# Mutating a minibinder against a STAS/SEC14 domain protein

The target is a STAS/SEC14 domain-containing protein from Flavobacteriaceae.

Target sequence: MKENIPDSTYAPPTWKHHNNVEYINMDFSKLSSDEMVINFFADTLDLVLQRPDKSVRVFADVKSIKIKPSTMRVLKEYGKKGQPKVKKSVMVGTVGLVSLLMKVYVNYTGSKMKFFTDYDIAMEYLTSD

Starting binder sequence: MSKKEQKRKNIIEHLEELIEYLKKMKYKKSPEIIKLTKELIKELKKKKPNKKKLKKTIKKIKKLTKPPEYELIRAIIENIDDLIDEYFSN

Folding the sequences together gives this model.
Amino acid sequence: MKENIPDSTYAPPTWKHHNNVEYINMDFSKLSSDEMVINFFADTLDLVLQRPDKSVRVFADVKSIKIKPSTMRVLKEYGKKGQPKVKKSVMVGTVGLVSLLMKVYVNYTGSKMKFFTDYDIAMEYLTSD
Amino acid sequence: MSKKEQKRKNIIEHLEELIEYLKKMKYKKSPEIIKLTKELIKELKKKKPNKKKLKKTIKKIKKLTKPPEYELIRAIIENIDDLIDEYFSN
């Protein structure tokens, strides 16, 4: 085992279940650089593209996310590519102007993501029909 | 409603939300940014919005938001600018 694991806090996107409903969990809270965020989106896209159209449920927790405008431009392409696969998506953890920034970004990608302040309410919405 | 008309409506809604945040946040330049944002909304509500007028107004807002304390507003405006380009794209 390596004693020096400099990015041990990086948690790639993973498939999770809530009440037997599968979703992809995008937790940005441990992403400390724009490069990590870009890689996280690329890894998410790789997972999502393996699934049937309109089958993927996305839970995005963006608490404490910091993104430069230049990074947003890169993320737009990834976001657009994944949309045909998405059935439902939610975002939690935005406040103030960051909320508006994310809404405009989501609109640009064609996503119908819904924003919530409450984690449990977002999860129940995401995993219902 | 057509997909193009929905895009225009969505841009207007984002601009209206930006105005509400600017009123609450009380940045020193908020009144001037609000005025210019209202000009964007007025133009977008026209039957045939003029792209050149929109881009000129966007440029003015980008110039006003160059200082670091306005970085989030500038990022929002840059994304709005991209939506406007998409609205007029062939």

Every structure and outcome here is a computed prediction rather than a measurement.

## The later turns of binder helix 4

Problem: How would L83M, in binder helix 4, change the interaction with the target?

Solution: It is predicted to weaken it. Leucine rests against the target's N107 and Y108, whereas methionine keeps only Y108. A branched side chain may fill this spot better than a slender, flexible one. Only improvements carry forward, so the starting design stays.

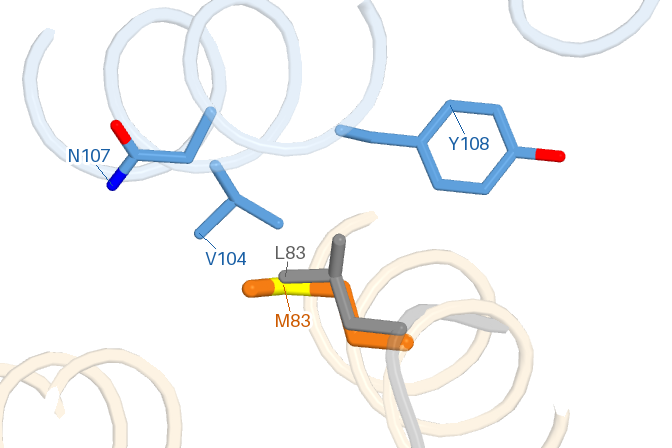
L83M beside target V104, N107 and Y108, with the old side chain gray, the new one orange and target residues blue. The close-ups each come from a single predicted structure, whose polar contacts are dashed; only those that persist from model to model count as bonds in the text.

Problem: Does E86I, a turn further along helix 4, reduce binding?

Solution: No, predicted binding holds. A salt bridge to target K80 gives way to nonpolar contact with target Y108, and the two may be worth about the same. E86 stays.

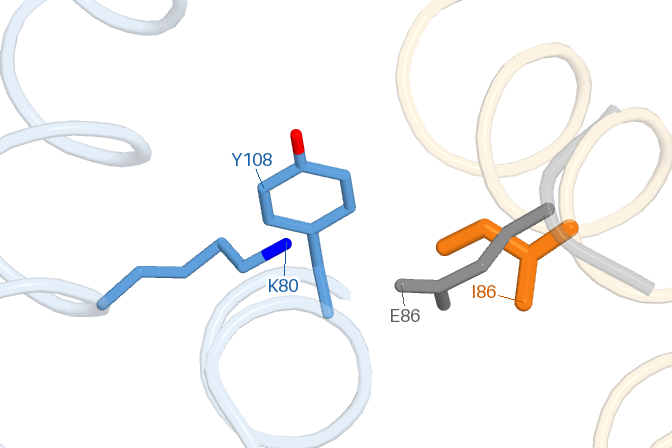
E86I with target K80 and Y108.

Problem: Is the helix 4 variant E78D a poorer binder than the best design so far?

Solution: No, it is modelled as equivalent, and is not kept. Glutamate grazes target P69 and R73, and the shorter aspartate grazes P69 and K76. With the charge preserved and contact so light, there is probably little to lose.

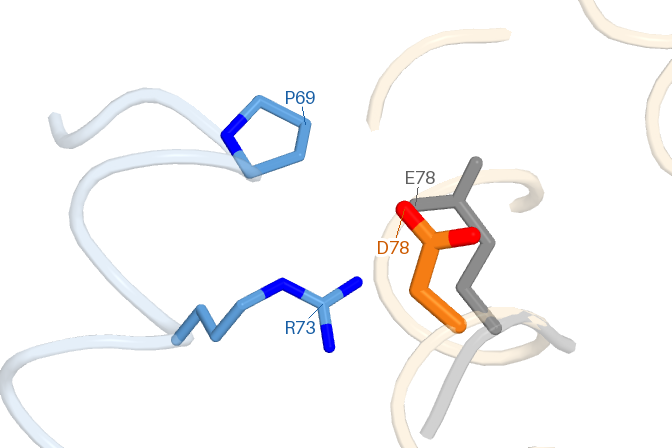
E78D with target P69 and R73.

## Across binder helices 1 and 4

Problem: With L18F in helix 1 and E78I, I80F and L83F in helix 4, is binding stronger or weaker?

Solution: Far weaker, by prediction. F18 and F80 keep their respective target partners, L100 and V104, and I78 settles against target P69 and R73. But F83 only brushes target N107 and Y108, while binder H14 loses its hydrogen bond to N107 and binder Y27 leaves target L97. Three new rings may crowd the interface, though no single mutation can be blamed.

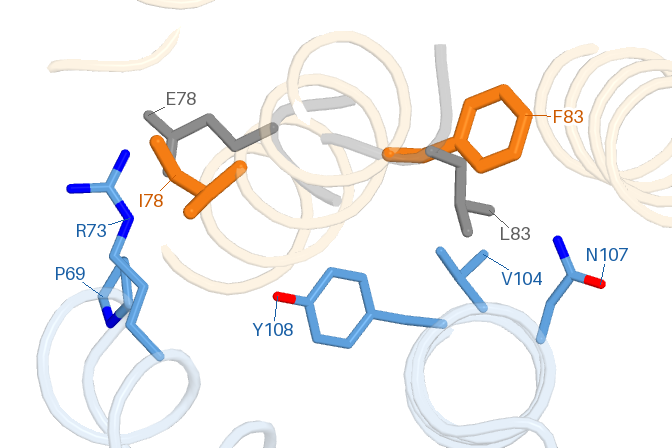
E78I and L83F with target P69, R73, N107 and Y108.

Problem: Could you say whether the binder attaches better after Y27I, in a loop, and L72Y, in helix 4?

Solution: No, it is expected to attach about as before. I27 gives up steady contact with target L97, while Y72 keeps target L97 and V98 and adds L101. Loss and gain on this hydrophobic patch may cancel. Neither mutation is kept.

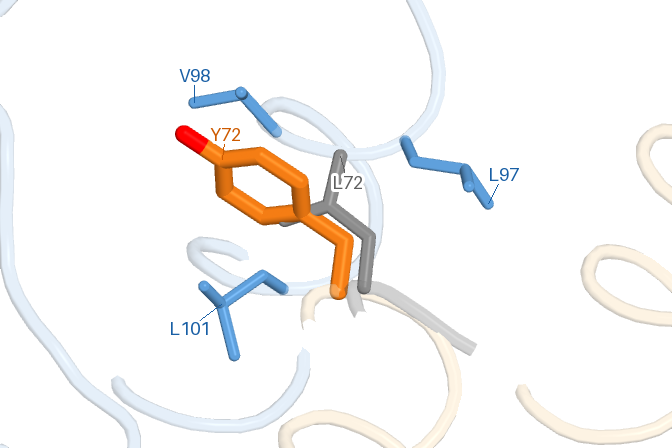
L72Y with target L97, V98 and L101.

Problem: What is the binding consequence of I80L with D82E in helix 4?

Solution: Decline, in the prediction. L80 still meets target V104. D82 forms salt bridges with target R73 and K76 and touches Y108, but E82 retains only the K76 bridge. The extra carbon may misplace the charge, although the new shape at binder position 80 could also matter.

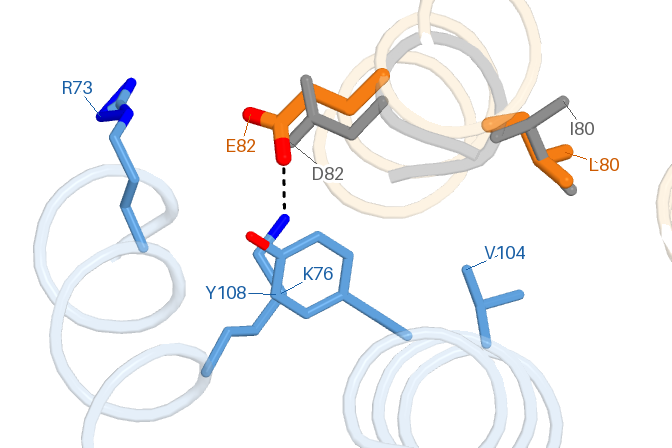
D82E and I80L with target R73, K76, V104 and Y108.

Problem: How would N79S, I80L, D82E and L83R together in helix 4 change the interaction?

Solution: They are predicted to weaken it greatly, leaving no reliable bound arrangement to inspect. Two already fare poorly as a pair in the previous step. In addition, serine may be too short to replace N79's hydrogen bond to target K76, and arginine puts a charge where leucine lies against target Y108.

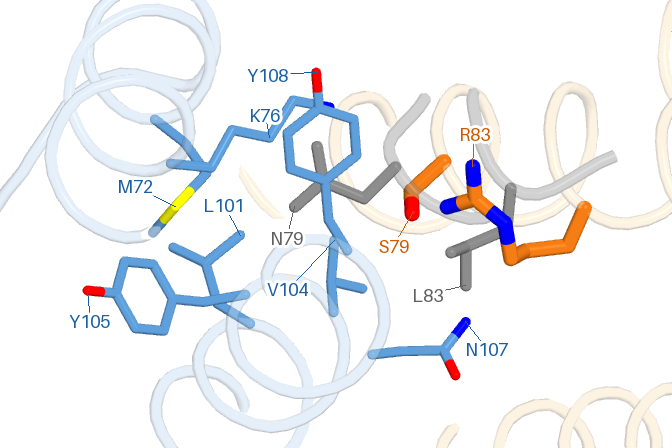
N79S and L83R with target K76, V104, N107 and Y108.

Problem: Does H14S with M25W, both in helix 1, reduce binding?

Solution: Yes, computed binding falls. H14 lies against target K103 and V104 and hydrogen-bonds to N107, a surface that the small serine hardly reaches. W25 fails to keep methionine's contact with target L97, and binder Y27 loses it too. A new contact from binder N10 to target N107 apparently cannot compensate.

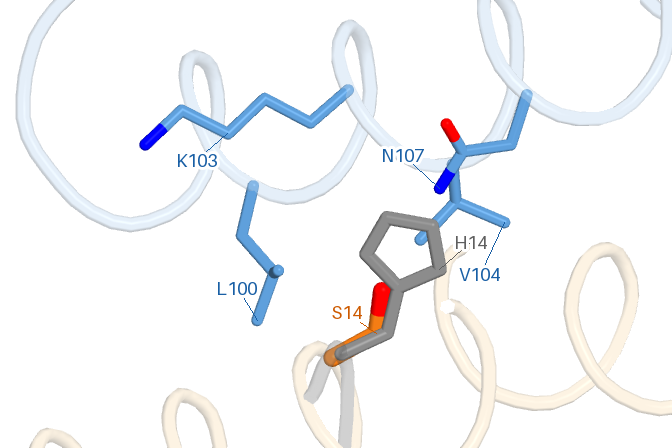
H14S with target L100, K103, V104 and N107.

Problem: Is the helix 1 variant L18I a poorer binder than the best design so far?

Solution: Yes, it is predicted to be poorer. Both isomers touch target L100, but binder Y27 loses target L97. Isoleucine branches nearer the backbone and suits helices less well, so it may subtly shift its neighbours.

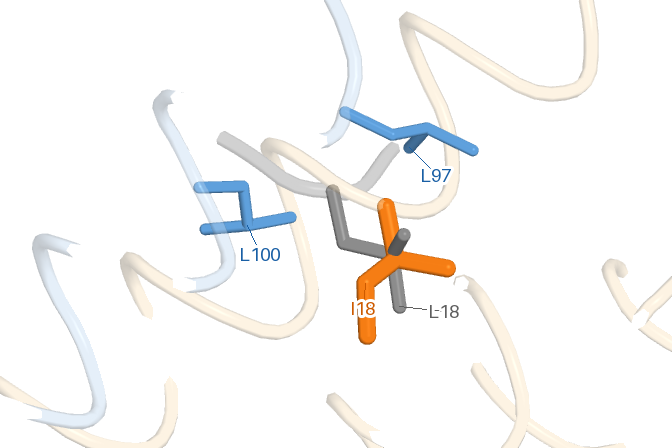
L18I with target L97 and L100.

## Around target P69 and the helix bearing L97

Problem: Pick the word for binding after E71N in helix 4: stronger or weaker?

Solution: Stronger, as modelled. Glutamate only skims target P69, whereas asparagine sits against it. A shorter, neutral side chain is plausibly easier to accommodate beside the nonpolar proline ring. E71N joins the best design so far.

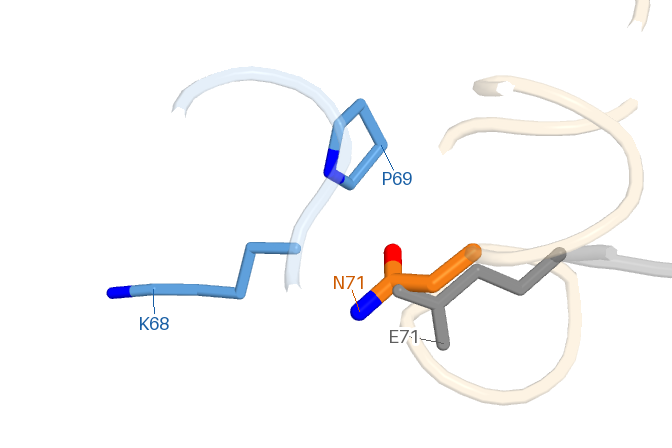
E71N with target K68 and P69.

Problem: Does the binder attach better after N71E and R74H in helix 4?

Solution: No, it is predicted to attach less well. Both positions still touch target P69, though binder M25 loses target L97. The local contacts explain little. Undoing the previous step is a likely cause, but histidine may contribute.

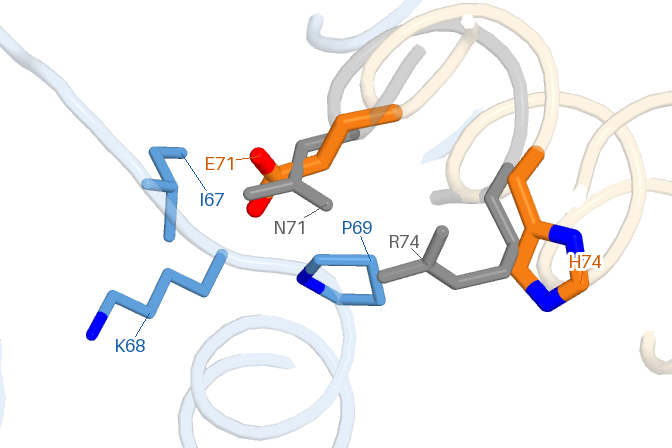
N71E and R74H with target I67, K68 and P69.

Problem: What verdict describes the effect on binding of Y21L in helix 1 with A75M in helix 4?

Solution: Improvement, by prediction. A75 reaches only target P69, while the long, flexible methionine touches I67, K68, P69, M72 and L101. L21 gives up tyrosine's hydrogen bond to the backbone of target G96 but still lies against G96, L97 and L100. Filling the largely nonpolar space around binder position 75 is a plausible explanation, although neither mutation is tested alone. Both carry forward.

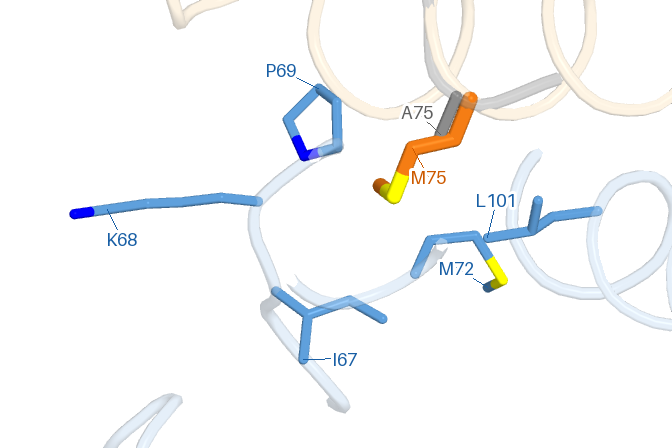
A75M with target I67, K68, P69, M72 and L101.

Problem: How would H14Y in helix 1 and I76L in helix 4 change the interaction?

Solution: They are expected to weaken it sharply. Y14 touches target L100 and V104 but loses K103 and the hydrogen bond to N107. L76 keeps target L97, L100 and L101. Elsewhere, binder L18 leaves target L100 and binder N71 and R74 leave target P69, though binder D82 gains a salt bridge to target R73. Such scattered changes suggest that the binder sits differently.

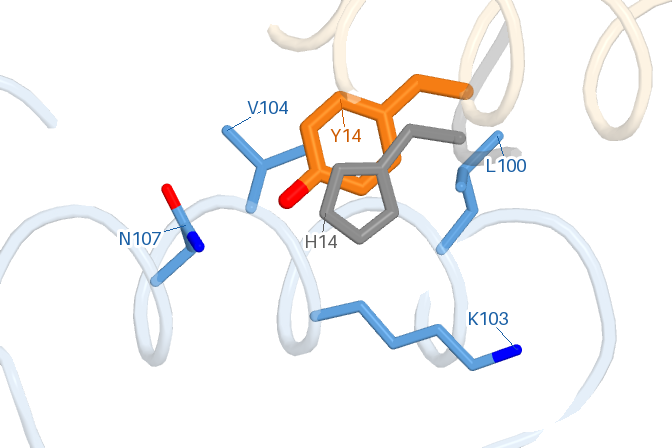
H14Y with target L100, K103, V104 and N107.

Problem: Does M75E in helix 4 reduce binding?

Solution: Yes, predicted binding drops steeply, and the binder cannot be placed with confidence. Glutamate would probably bury a charge among target I67, P69, M72 and L101, whose nonpolar side chains cannot replace the water it sheds.

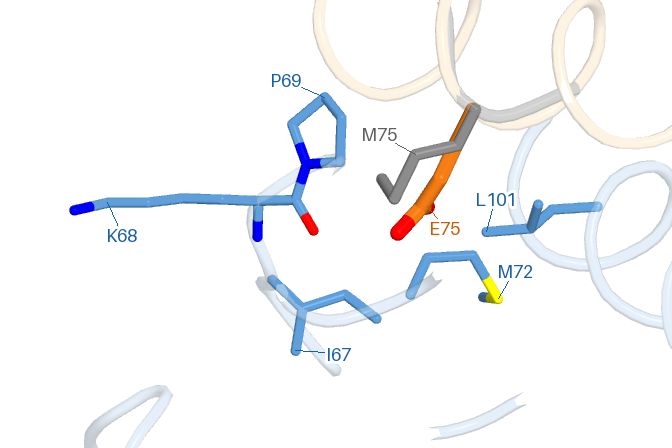
M75E laid onto the earlier design's pose, with target I67, K68, P69, M72 and L101.

Problem: Is the helix 4 variant with L72K, R74Q, D82I and L83I a poorer binder than the best design so far?

Solution: Yes, far poorer in the model. K72 still touches target L97 and V98. Q74 removes a positive charge near target R73 but scarcely reaches P69. I82 cannot form a salt bridge to target K76, and I83 leaves target N107 and Y108. Binder E86 also loses its bridge to target K80, and binder M75 loses target K68. Together these losses probably outweigh any relief from repulsion.

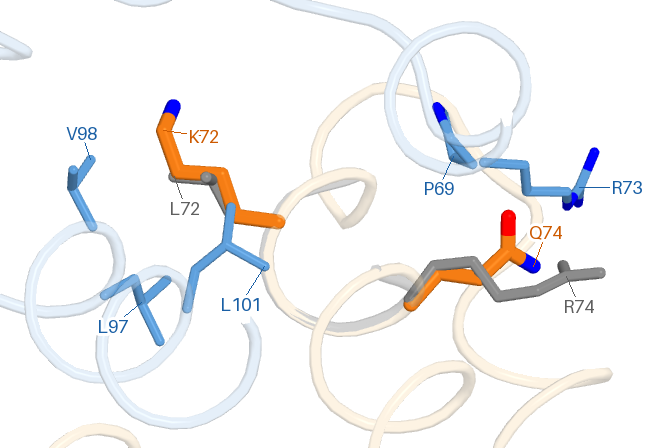
L72K and R74Q with target P69, R73, L97 and V98.

Problem: With L21Y in helix 1 and I76L in helix 4, is binding stronger or weaker?

Solution: Weaker, as computed. Y21 regains the backbone hydrogen bond to target G96, L76 adds target V104, and binder P67 now touches target P69. These gains do not explain the result: more contacts need not mean a better fit.

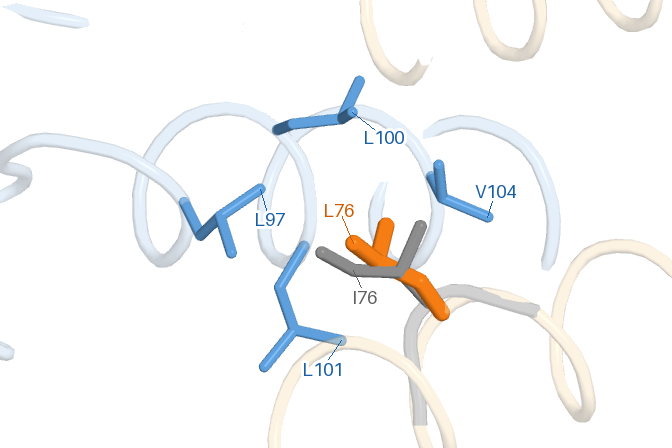
I76L with target L97, L100, L101 and V104.

## The middle of binder helix 4 and its surroundings

Problem: Could you say whether the binder attaches better after I76Y and E78D?

Solution: No, it is predicted to attach far less well, and no dependable complex emerges. Tyrosine may be too large for isoleucine's place against target L97, L100 and L101. E78D is neutral in an earlier step, but binder E78 now forms a salt bridge with target R73, so shortening it could also cost something.

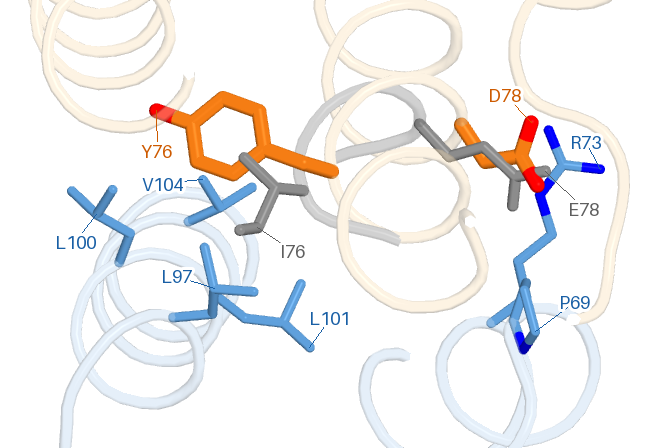
I76Y and E78D with target R73, L97, L100 and L101.

Problem: What is the binding consequence of M75R?

Solution: Decline, and the predicted drop is large, with no trustworthy placement of the binder. Arginine is long and flexible like methionine, but charged. Since glutamate also fares badly here, the site around target M72 and L101 seems to reject charge of either sign.

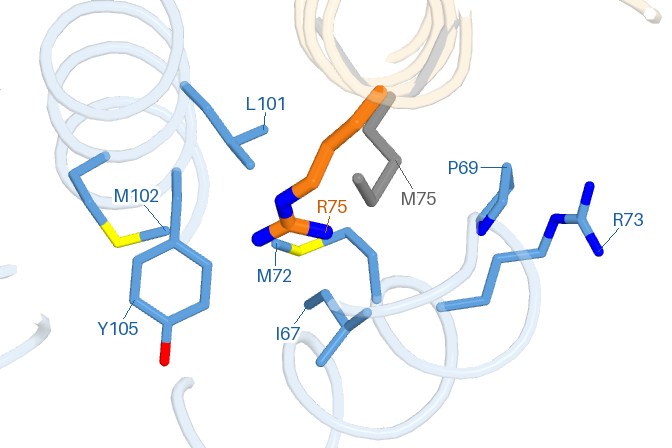
M75R laid onto the earlier design's pose, with target I67, P69, M72, R73 and L101.

Problem: How would E17K and M25L in helix 1, with L72N and N79L in helix 4, change the interaction?

Solution: They are predicted to strengthen it. L79 loses asparagine's hydrogen bond to target K76, but keeps contact with K76 and V104 and adds M72, Y105 and Y108, largely hydrophobic surroundings that suit leucine. K17 still touches target L100 but loses the salt bridge to K103. L25 and N72 both keep target L97 while dropping G96 and V98 respectively, and binder I76 leaves L97. The broader packing of L79 may outweigh these losses, but the gain belongs to the four mutations together. All are kept.

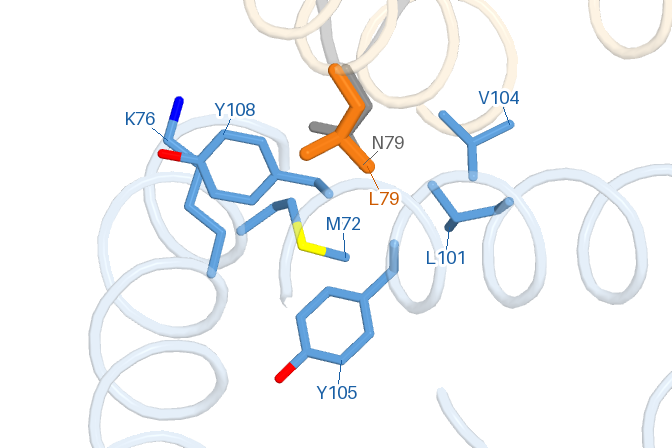
N79L with target M72, K76, V104, Y105 and Y108.

## The whole interface

The best design overall carries E17K, Y21L, M25L, E71N, L72N, A75M and N79L. It is predicted to bind far better than the start, with a confidently modelled interface.

Final binder sequence: MSKKEQKRKNIIEHLEKLIELLKKLKYKKSPEIIKLTKELIKELKKKKPNKKKLKKTIKKIKKLTKPPEYNNIRMIIELIDDLIDEYFSN

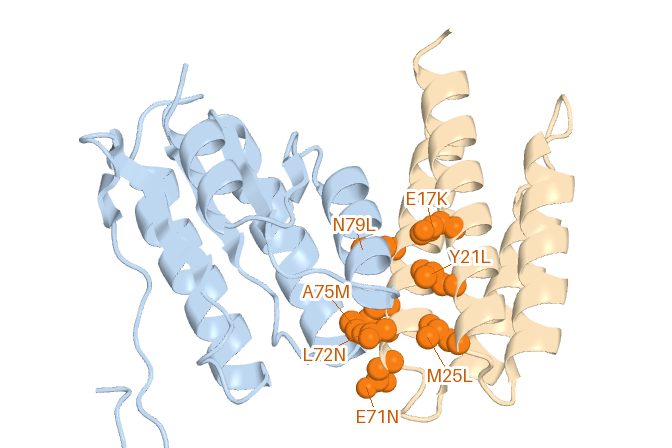
The final complex, with the target pale blue, the binder pale orange and side chains that differ from the start as orange spheres.

The predictions favor a nonpolar core on binder helix 4: methionine at 75 reaching target I67, P69, M72 and L101, isoleucine at 76 against target L100 and L101, and leucine at 79 among target M72, V104, Y105 and Y108. Binder I80 and L83 extend this face over target V104, N107 and Y108. Because M75 and L79 arrive with other mutations, their individual benefit remains an inference.

On helix 1, they favor leucines at 18, 21 and 25 covering target L97 and L100, with histidine at 14 hydrogen-bonding to target N107. Around the core, they favor neutral N71 beside target P69, and retain acidic E78, D82 and E86 opposite target R73, K76 and K80, although isoleucine does about as well at 86.

Above all, the predictions argue against a charge at binder position 75. Even the mild swaps L18I and L83M are unfavorable, as are the tested combinations that replace binder H14, I76 or D82, or add several aromatic rings at once. They favor nonpolar side chains shaped to the available space, with charges left at the rim.